Mutations Across a Helical Interface: A Minibinder Against a WXG100 Protein

The surface covered by this binder is a long, mostly helical face with an apolar middle and charged residues along its edges. It belongs to a WXG100 family type VII secretion target from Lachnospiraceae. The binder is a minibinder of two main helices. No laboratory measurements stand behind what follows: structures and binding effects alike are computed.

Target sequence: MEKKISDLDYSEIAAAINGYLNSEASIKQYVLSDLGSEVETIRKNWKGDASDKYIGKLESVYNDISNTCTALENLGVGMSREASNIYQNQ

Starting design: DDDDDDEEEVKKAFIRIIIRYVIFKPEKEDLVENMKKFLKLSEDSKEELGIDDDDFEEIKKAIKKIMKKLDDIEKDADDKIEDFEDYFD

In silico complex, binder last:
């Protein structure tokens, strides 16, 4: 059975992928980038066990968001490539 | 000079961190909405995309895991904001 994607289906799939990749880029730019910088500000200006514990929790959140963004990028790139290949080869 | 912790700089950094988590919430909502839209369109188009049932179930599972992780991150951030406010009221 031949694989076909209509112009409407391709456009909507591309828009959905672009939509969540844009949100992911905003998270990387406005959340992760600034969060890392502010964690270093705390590390430099606040010493002690309470600071160490708080920094550890912030780093855990940072890593979870970063890993989630990577997973989304891999999924979006893969689906975008497959959709584009089918659309252009039909 | 450099002898004491700089409480004012830490407080400013914490306020900026809170702002980042405040930004995260609407960005997470947009992300989840677009992930649901992507999942629905992929399901409607899976035969055209050449995605068999096993592959689609893996994609669906990955998307649901990511959505759950984003919810967990939001709850964790809220808890940490409350913890930190106890130190700088």
């Amino acid at each position: 059975m031949e694989k076909k994607i209509s112009d409407l289906d391709y456009s909507e799939i591309a828009a959905a992928i672009n939509g969540y990749l844009n949100s992911e880029a905003s998270i990387k730019q406005y959340v992760l980038s600034d969060l890392g910088s502010e964690v270093e500000t705390i590390r430099k200006n606040w010493k002690g066990d309470a600071s160490d514990k708080y920094i550890g929790k912030l780093e855990s959140v940072y890593n979870d968001i970063s890993n989630t963004c990577t997973a989304l990028e891999n999924l979006g790139v893969g689906m975008s490539r497959e959709a584009s290949n089918i659309y252009q080869n039909q | 000079d450099d002898d004491d912790d700089d409480e004012e700089e830490v407080k400013k950094a914490f306020i900026r961190i809170i702002i980042r988590y405040v930004i995260f919430k609407p960005e997470k909502e947009d992300l989840v909405e677009n992930m649901k839209k992507f999942l629905k369109l992929s399901e409607d188009s899976k035969e055209e995309l050449g995605i068999d049932d096993d592959d689609f179930e893996e994609i669906k599972k990955a998307i649901k895991k990511i959505m759950k992780k984003l919810d967990d991150i939001e709850k964790d951030a809220d808890d940490k904001i409350e913890d930190f406010e106890d130190y700088f009221d």

On the target, I13, I17, Y20, I27, L35, L58, V61, I65, L72, L75 and M79 supply much of the apolar surface. Acidic D9, E12, D34, E38 and D64 lie among them, with K3, K4 and K57 as basic neighbors. The binder's first helix makes most of the contacts, and its second helix adds others around the target's K57, D64 and L75. Each trial below is compared with the baseline, the best design so far.

The first trial makes three changes. Carrying I17V/F24V/L70F, the binder is probably a weaker binder than the baseline. In the baseline, the binder's I17 rests on the target's L35, E38 and L58, F24 on I27 and I65, and L70, on the second helix, on T68. The variant's placement is not modelled reliably, so its new contacts are unknown. Valine is smaller than isoleucine or phenylalanine and may fill these apolar contacts less well. The baseline stays.

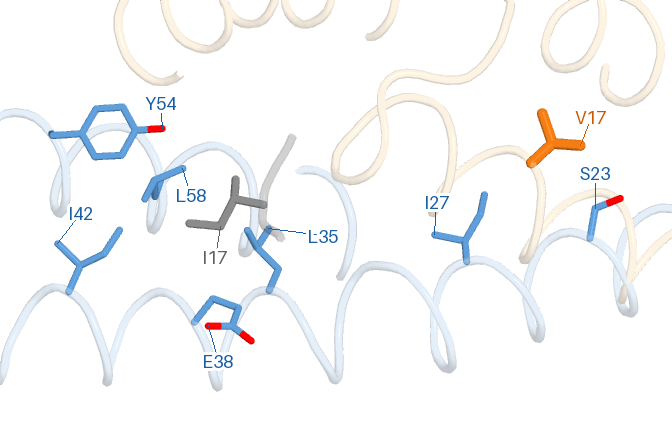
Old side chain in gray, new in orange and target in blue: I17V, laid onto the baseline pose, near the target's L35, E38 and L58. Only one of the repeated predictions is pictured each time, with dashes for its possible hydrogen bonds; the text counts only contacts that most of the models share.

The next trial is R20S/E27D/L49A; relative to the baseline, binding is predicted to deteriorate. On the first helix, the binder's R20 forms a salt bridge with the target's D34, and its side chain hydrogen-bonds to the backbone of Y30. E27 touches the target's I27, and L49 meets I13, A83 and I86. No dependable pose shows what replaces these contacts. Serine cannot supply arginine's charge, which may explain part of the loss. The baseline is unchanged.

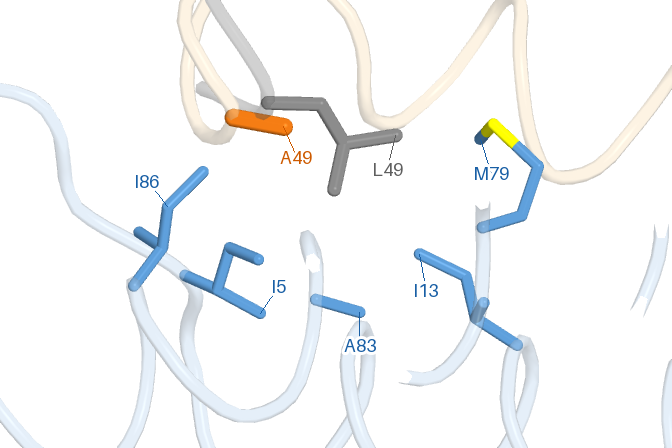
L49A, laid onto the baseline pose, with the target's I13, A83 and I86.

As a result of R16A/R20K/L70Y, affinity toward the target is predicted to be lost. The binder's R16 forms a salt bridge with the target's E38, R20 pairs with D34, and L70 sits on T68. The new contacts cannot be read from the model. Alanine has no charge to offer E38, a plausible cost. Lysine at position 20 stays positive, so charge alone would not explain any harm done there. The baseline stays.

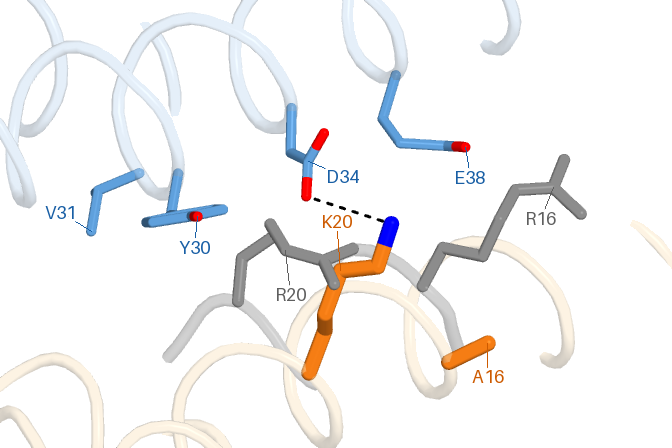
R16A and R20K near the target's Y30, D34 and E38.

As a variant of the baseline, A13L/F24L/Y87R is predicted to be a weaker binder of the target. A13, on the first helix, fits against the target's T41 and I42, while F24 covers I27 and I65. Y87, near the end of the second helix, only grazes A50. The variant's pose is uncertain. Leucine is larger than alanine and may be crowded at position 13, but the three effects cannot be separated. The baseline is kept.

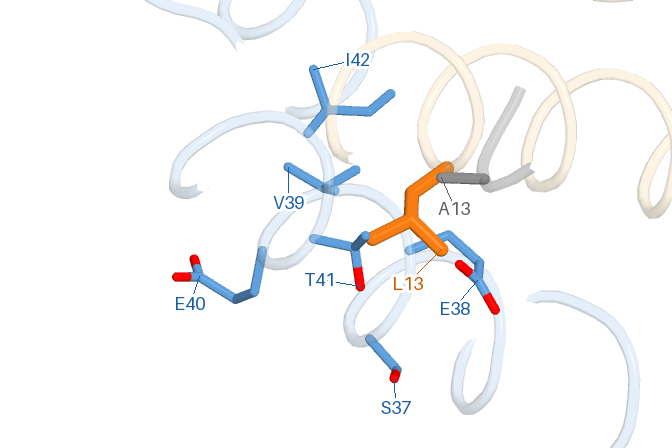
A13L, laid onto the baseline pose, with the target's E38, T41 and I42.

Carrying A77I/K80R/Y87F, all on the second helix, the binder is probably a much stronger binder than the baseline. A77 had no steady partner, whereas I77 rests on the target's V61. R80 lies on K57 and L58 despite sharing K57's positive charge, and its backbone hydrogen-bonds to Y54. F87 now covers W46. Elsewhere, R20 gives up its salt bridge with D34 and bonds to the backbone of S33 instead. The added apolar and aromatic contacts probably help, though no one mutation can be credited. All three enter the baseline.

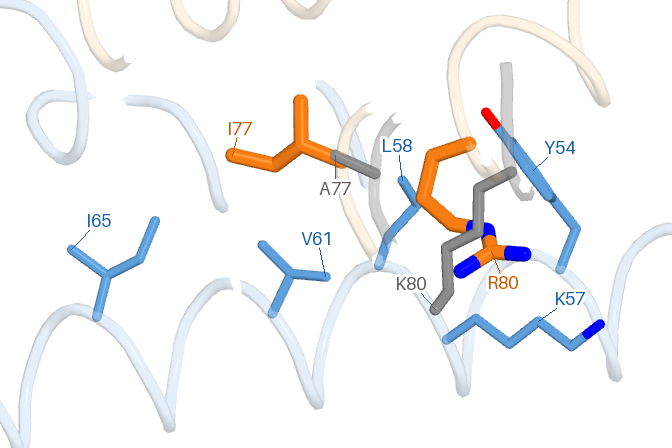
A77I and K80R beside the target's Y54, K57, L58 and V61.

For L49F/F84L, binding relative to the new baseline is predicted to deteriorate sharply. L49 touches the target's I5, A83 and I86, and F84, on the second helix, comes only lightly near Y54. The mutated side chains have no trustworthy placement. Phenylalanine is bulkier than leucine and may not fit at position 49, where the smaller alanine also appeared in a weaker variant. The baseline stays.

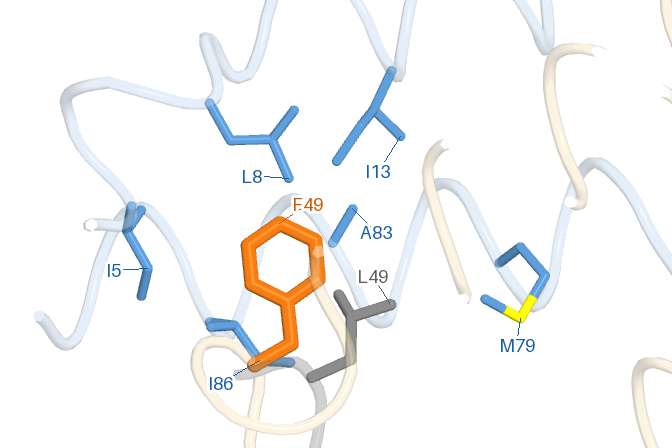
L49F near the target's I5, I13, A83 and I86.

As a result of A13M/R20M/L41Y, a large loss of affinity toward the target is predicted. A13 rests on the target's E38, T41 and I42. R20 lies along V31 and L35, with its side chain bonded to the backbone of S33, and L41 covers E12 and I13. The replacement contacts are unresolved. Methionine lacks arginine's charge and hydrogen-bonding groups, a likely weakness at position 20. The baseline is unchanged.

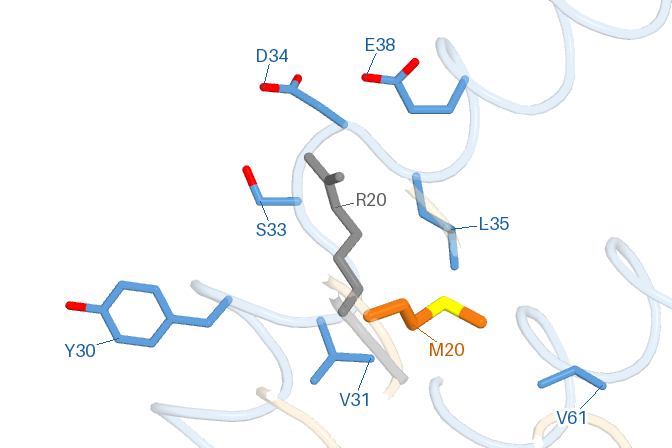
R20M, laid onto the baseline pose, with the target's V31, S33, D34 and L35.

As a variant of the baseline, E48Y/D83S is predicted to be a weaker binder of the target. This time the new contacts are visible. At the end of the first helix, E48 sat near the like-charged D9 of the target; Y48 instead rests on K3 and I5. On the second helix, D83 touched Y54, and S83 merely approaches it. L49 also loses I86, and R80 loses L58. These losses may outweigh the tyrosine's gains. The baseline stays.

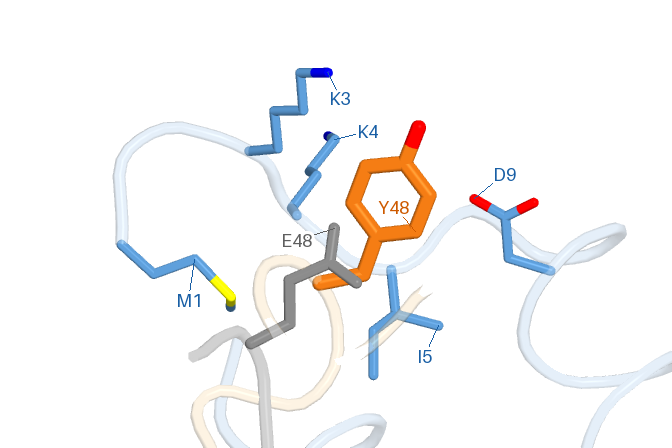
E48Y with the target's K3, K4, I5 and D9.

Carrying A13K/R16K, the binder is probably a far weaker binder than the baseline. Both positions face the target's E38, with A13 also on T41 and I42. No reliable pose is available for the lysines. R16K keeps the positive charge, so losing charge cannot be the explanation. Lysine's long, charged side chain may suit the space beside I42 poorly at position 13. The baseline is kept.

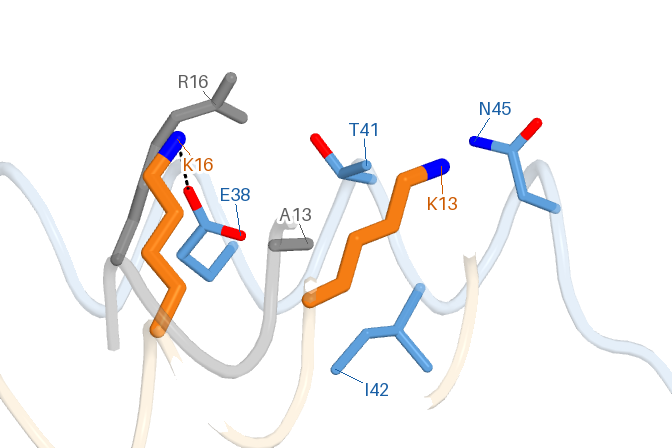
A13K and R16K facing the target's E38, T41, I42 and N45.

With E27Q/D30L on the first helix, binding relative to the baseline is predicted to improve. Q27 still touches the target's I27 but no longer S26, and L30, like D30 before it, only skims S23. Larger changes appear at the binder's Y21, which gains V31, L35 and a side-chain hydrogen bond to the backbone of L58. L49 loses I86, and R80 loses its backbone bond to Y54. Contacts at the mutated positions do not explain the gain. Both mutations join the baseline.

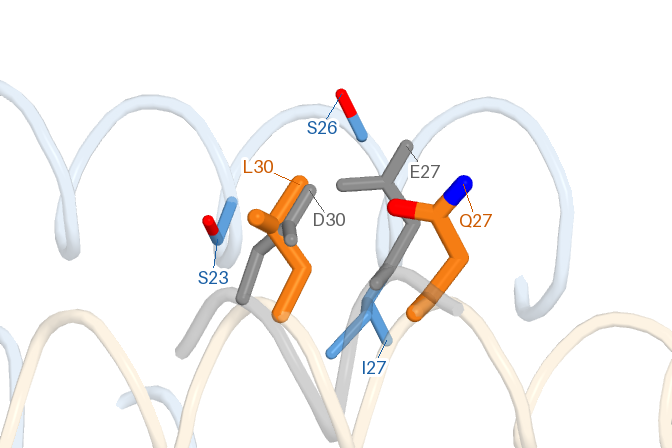
E27Q and D30L near the target's S23, S26 and I27.

As a result of R20I/G50N, affinity toward the target is predicted to be lost. I20 keeps V31 and L35 and adds contact with D34, but the side-chain hydrogen bond to the backbone of S33 is gone. N50, in the loop between the helices, stays as loosely near K3 as G50 was. D5 gains contacts around N45 and W46, while V10 loses I42. Isoleucine's inability to hydrogen-bond or pair with D34 is a likely cost. The baseline stays.

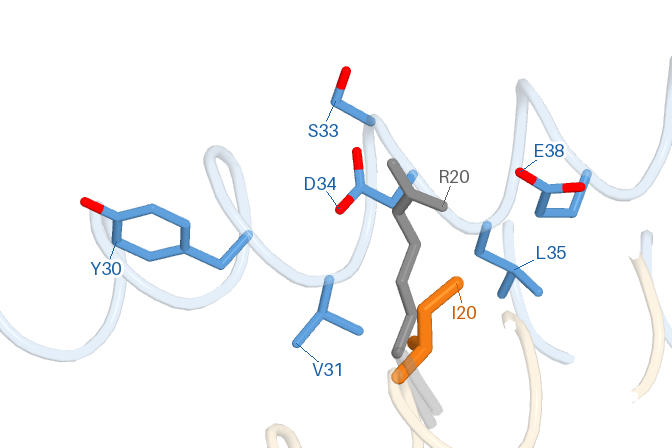
R20I with the target's V31, S33, D34 and L35.

As a variant of the baseline, K37Y/F38Y is predicted to be a much weaker binder of the target. F38 covers the target's I17, Y20 and M79, while K37 lies loosely near A16. Y38 touches only A16, and Y37 finds no steady partner. N34 also loses its hydrogen bonds to S23 and to the backbone of G19. Tyrosine's added hydroxyl probably makes position 38 less suited to apolar contact. The baseline is unchanged.

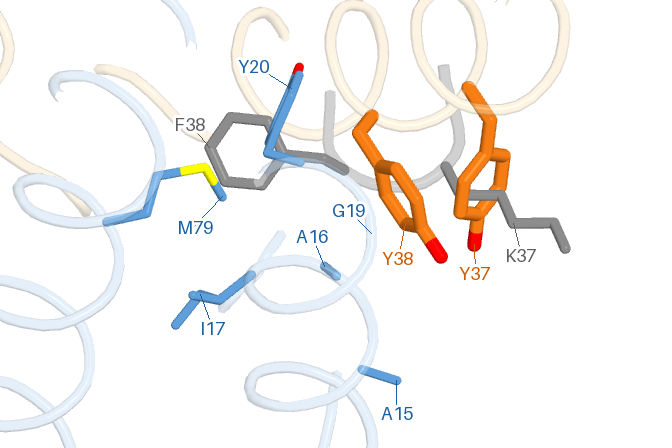
K37Y and F38Y near the target's A16, I17, Y20 and M79.

Carrying F14E/I17W/F87H, the binder is probably a far weaker binder than the baseline. F14 sits on the target's I42 and L58, I17 on L35, E38, V39 and L58, and F87 on W46 and Y54. The variant's pose is too uncertain to show new contacts. Glutamate brings a charge to an apolar contact at position 14, a likely source of harm, though the other mutations may share it. The baseline stays.

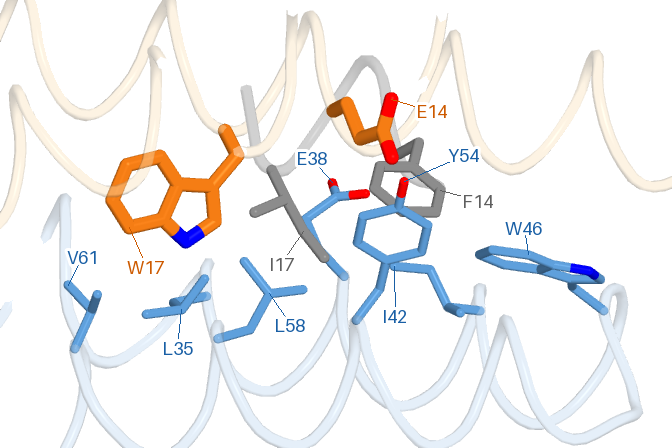
F14E and I17W with the target's L35, E38, I42 and L58.

For E9S/R16G/L49F, binding relative to the baseline is predicted to deteriorate sharply. S9 stays as lightly placed near T41 and N45 as E9 was. G16 loses the salt bridge with the target's E38, and F49 keeps I5 and I13 but drops A83. R20 picks up a salt bridge with E38, yet Y21 loses V31 and its bond to the backbone of L58. Glycine has no side chain with which to hold E38, a probable part of the loss. The baseline is kept.

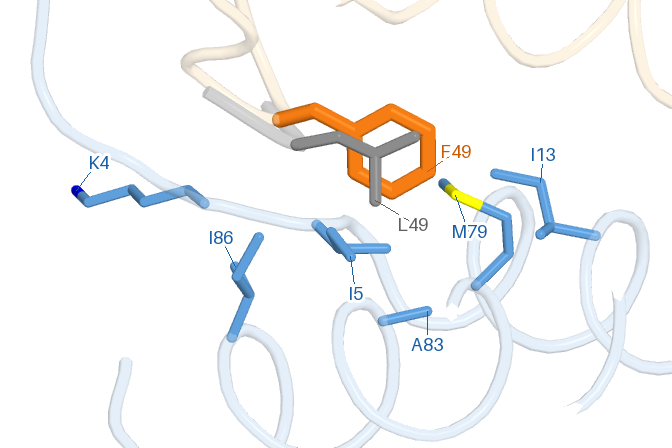
L49F near the target's I5, I13, A83 and I86.

As a result of Y21D/L70M/F87L, a large loss of affinity toward the target is predicted. Y21 is a busy position: it rests on the target's V31, L35, V61 and I65, and its side chain bonds to the backbones of L58 and Y62. L70 touches T68, and F87 covers W46 and Y54. The new arrangement is unresolved. Aspartate is small and charged, a poor substitute for tyrosine on this apolar patch. The baseline stays.

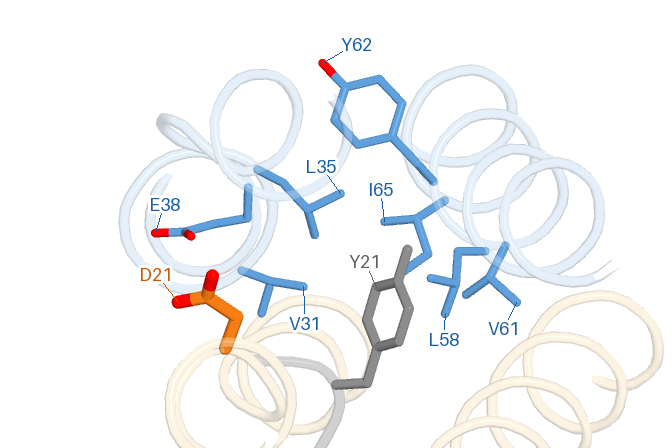
Y21D, laid onto the baseline pose, with the target's V31, L35, V61 and I65.

As a variant of the baseline, E9Y/I73K is predicted to be a much weaker binder of the target. E9 lies loosely near T41 and N45, and I73, on the second helix, rests on D64 and I65. No firm pose exists for either replacement. Lysine could in principle pair with D64, but its charge probably suits I65 badly. The baseline is unchanged.

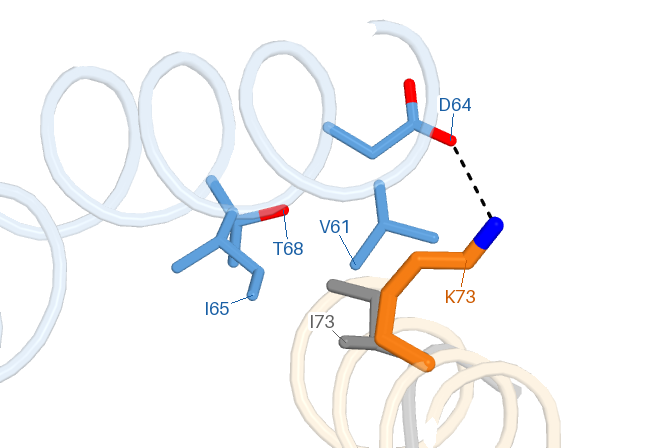
I73K beside the target's V61, D64, I65 and T68.

Carrying D2I/S45I/L49K, the binder is probably a much stronger binder than the baseline. D2, in the opening loop, had no steady partner; I2 rests on the target's W46. S45 only neared I13, whereas I45 covers I5, D9 and I13. K49 keeps I5 but loses I13 and A83, and sits near the like-charged K3. R20 gains a salt bridge with E38. The new isoleucine contacts probably help; what K49 adds is unclear. All three mutations are carried forward.

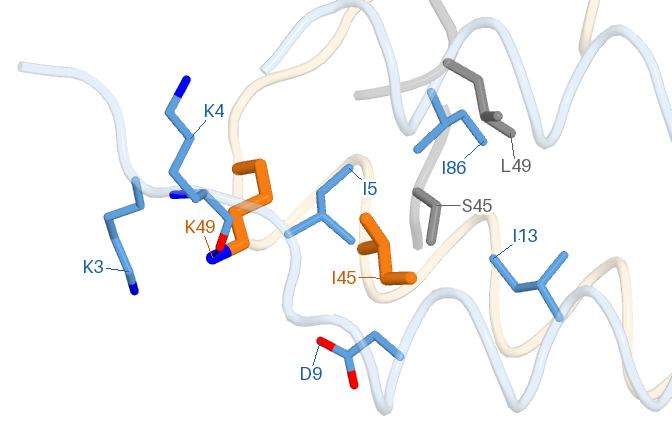
S45I and L49K, with the old binder laid onto the new pose, near the target's K3, I5, D9 and I13.

This last variant is the overall best, and it is predicted to bind far more strongly than the starting design. It carries A77I/K80R/Y87F, E27Q/D30L and D2I/S45I/L49K.

Final design: DIDDDDEEEVKKAFIRIIIRYVIFKPQKELLVENMKKFLKLSEDIKEEKGIDDDDFEEIKKAIKKIMKKLDDIEKDIDDRIEDFEDFFD

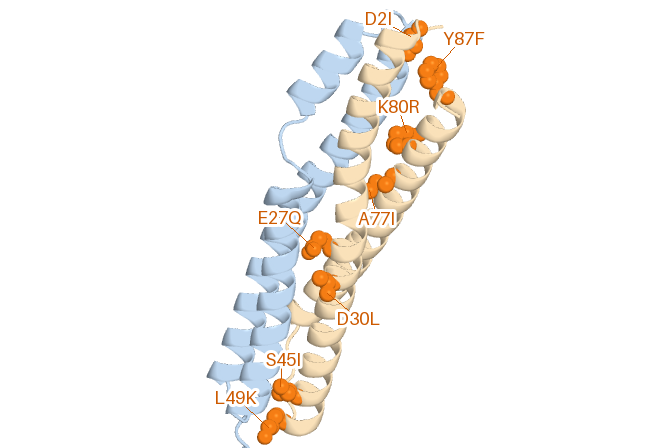
The whole final complex, with the target pale blue, the binder pale orange and the side chains that differ from the start shown as orange spheres.

What this target wants, as far as the predictions go, is an apolar first helix bordered by well-placed arginines. They favor keeping F14, I17, Y21, F24 and F38 against the target's apolar middle, and I73 beside I65. Charge at 14, 21 or 73, extra polarity at 38, and a changed size at 17 or 24 all appear in weaker variants. They also favor arginine at 16 and 20, near E38, S33 and D34; even lysine appears only in weaker variants there. Position 13 seems to want a small residue. At the edges, the predictions favor isoleucine at 2, 45 and 77, and phenylalanine at 87 facing W46. Position 49 remains puzzling, since alanine and phenylalanine accompany losses and lysine a gain. Because every trial combined mutations, each of these lessons is a lead rather than a proven single effect, and whether any of these designs binds is still unknown.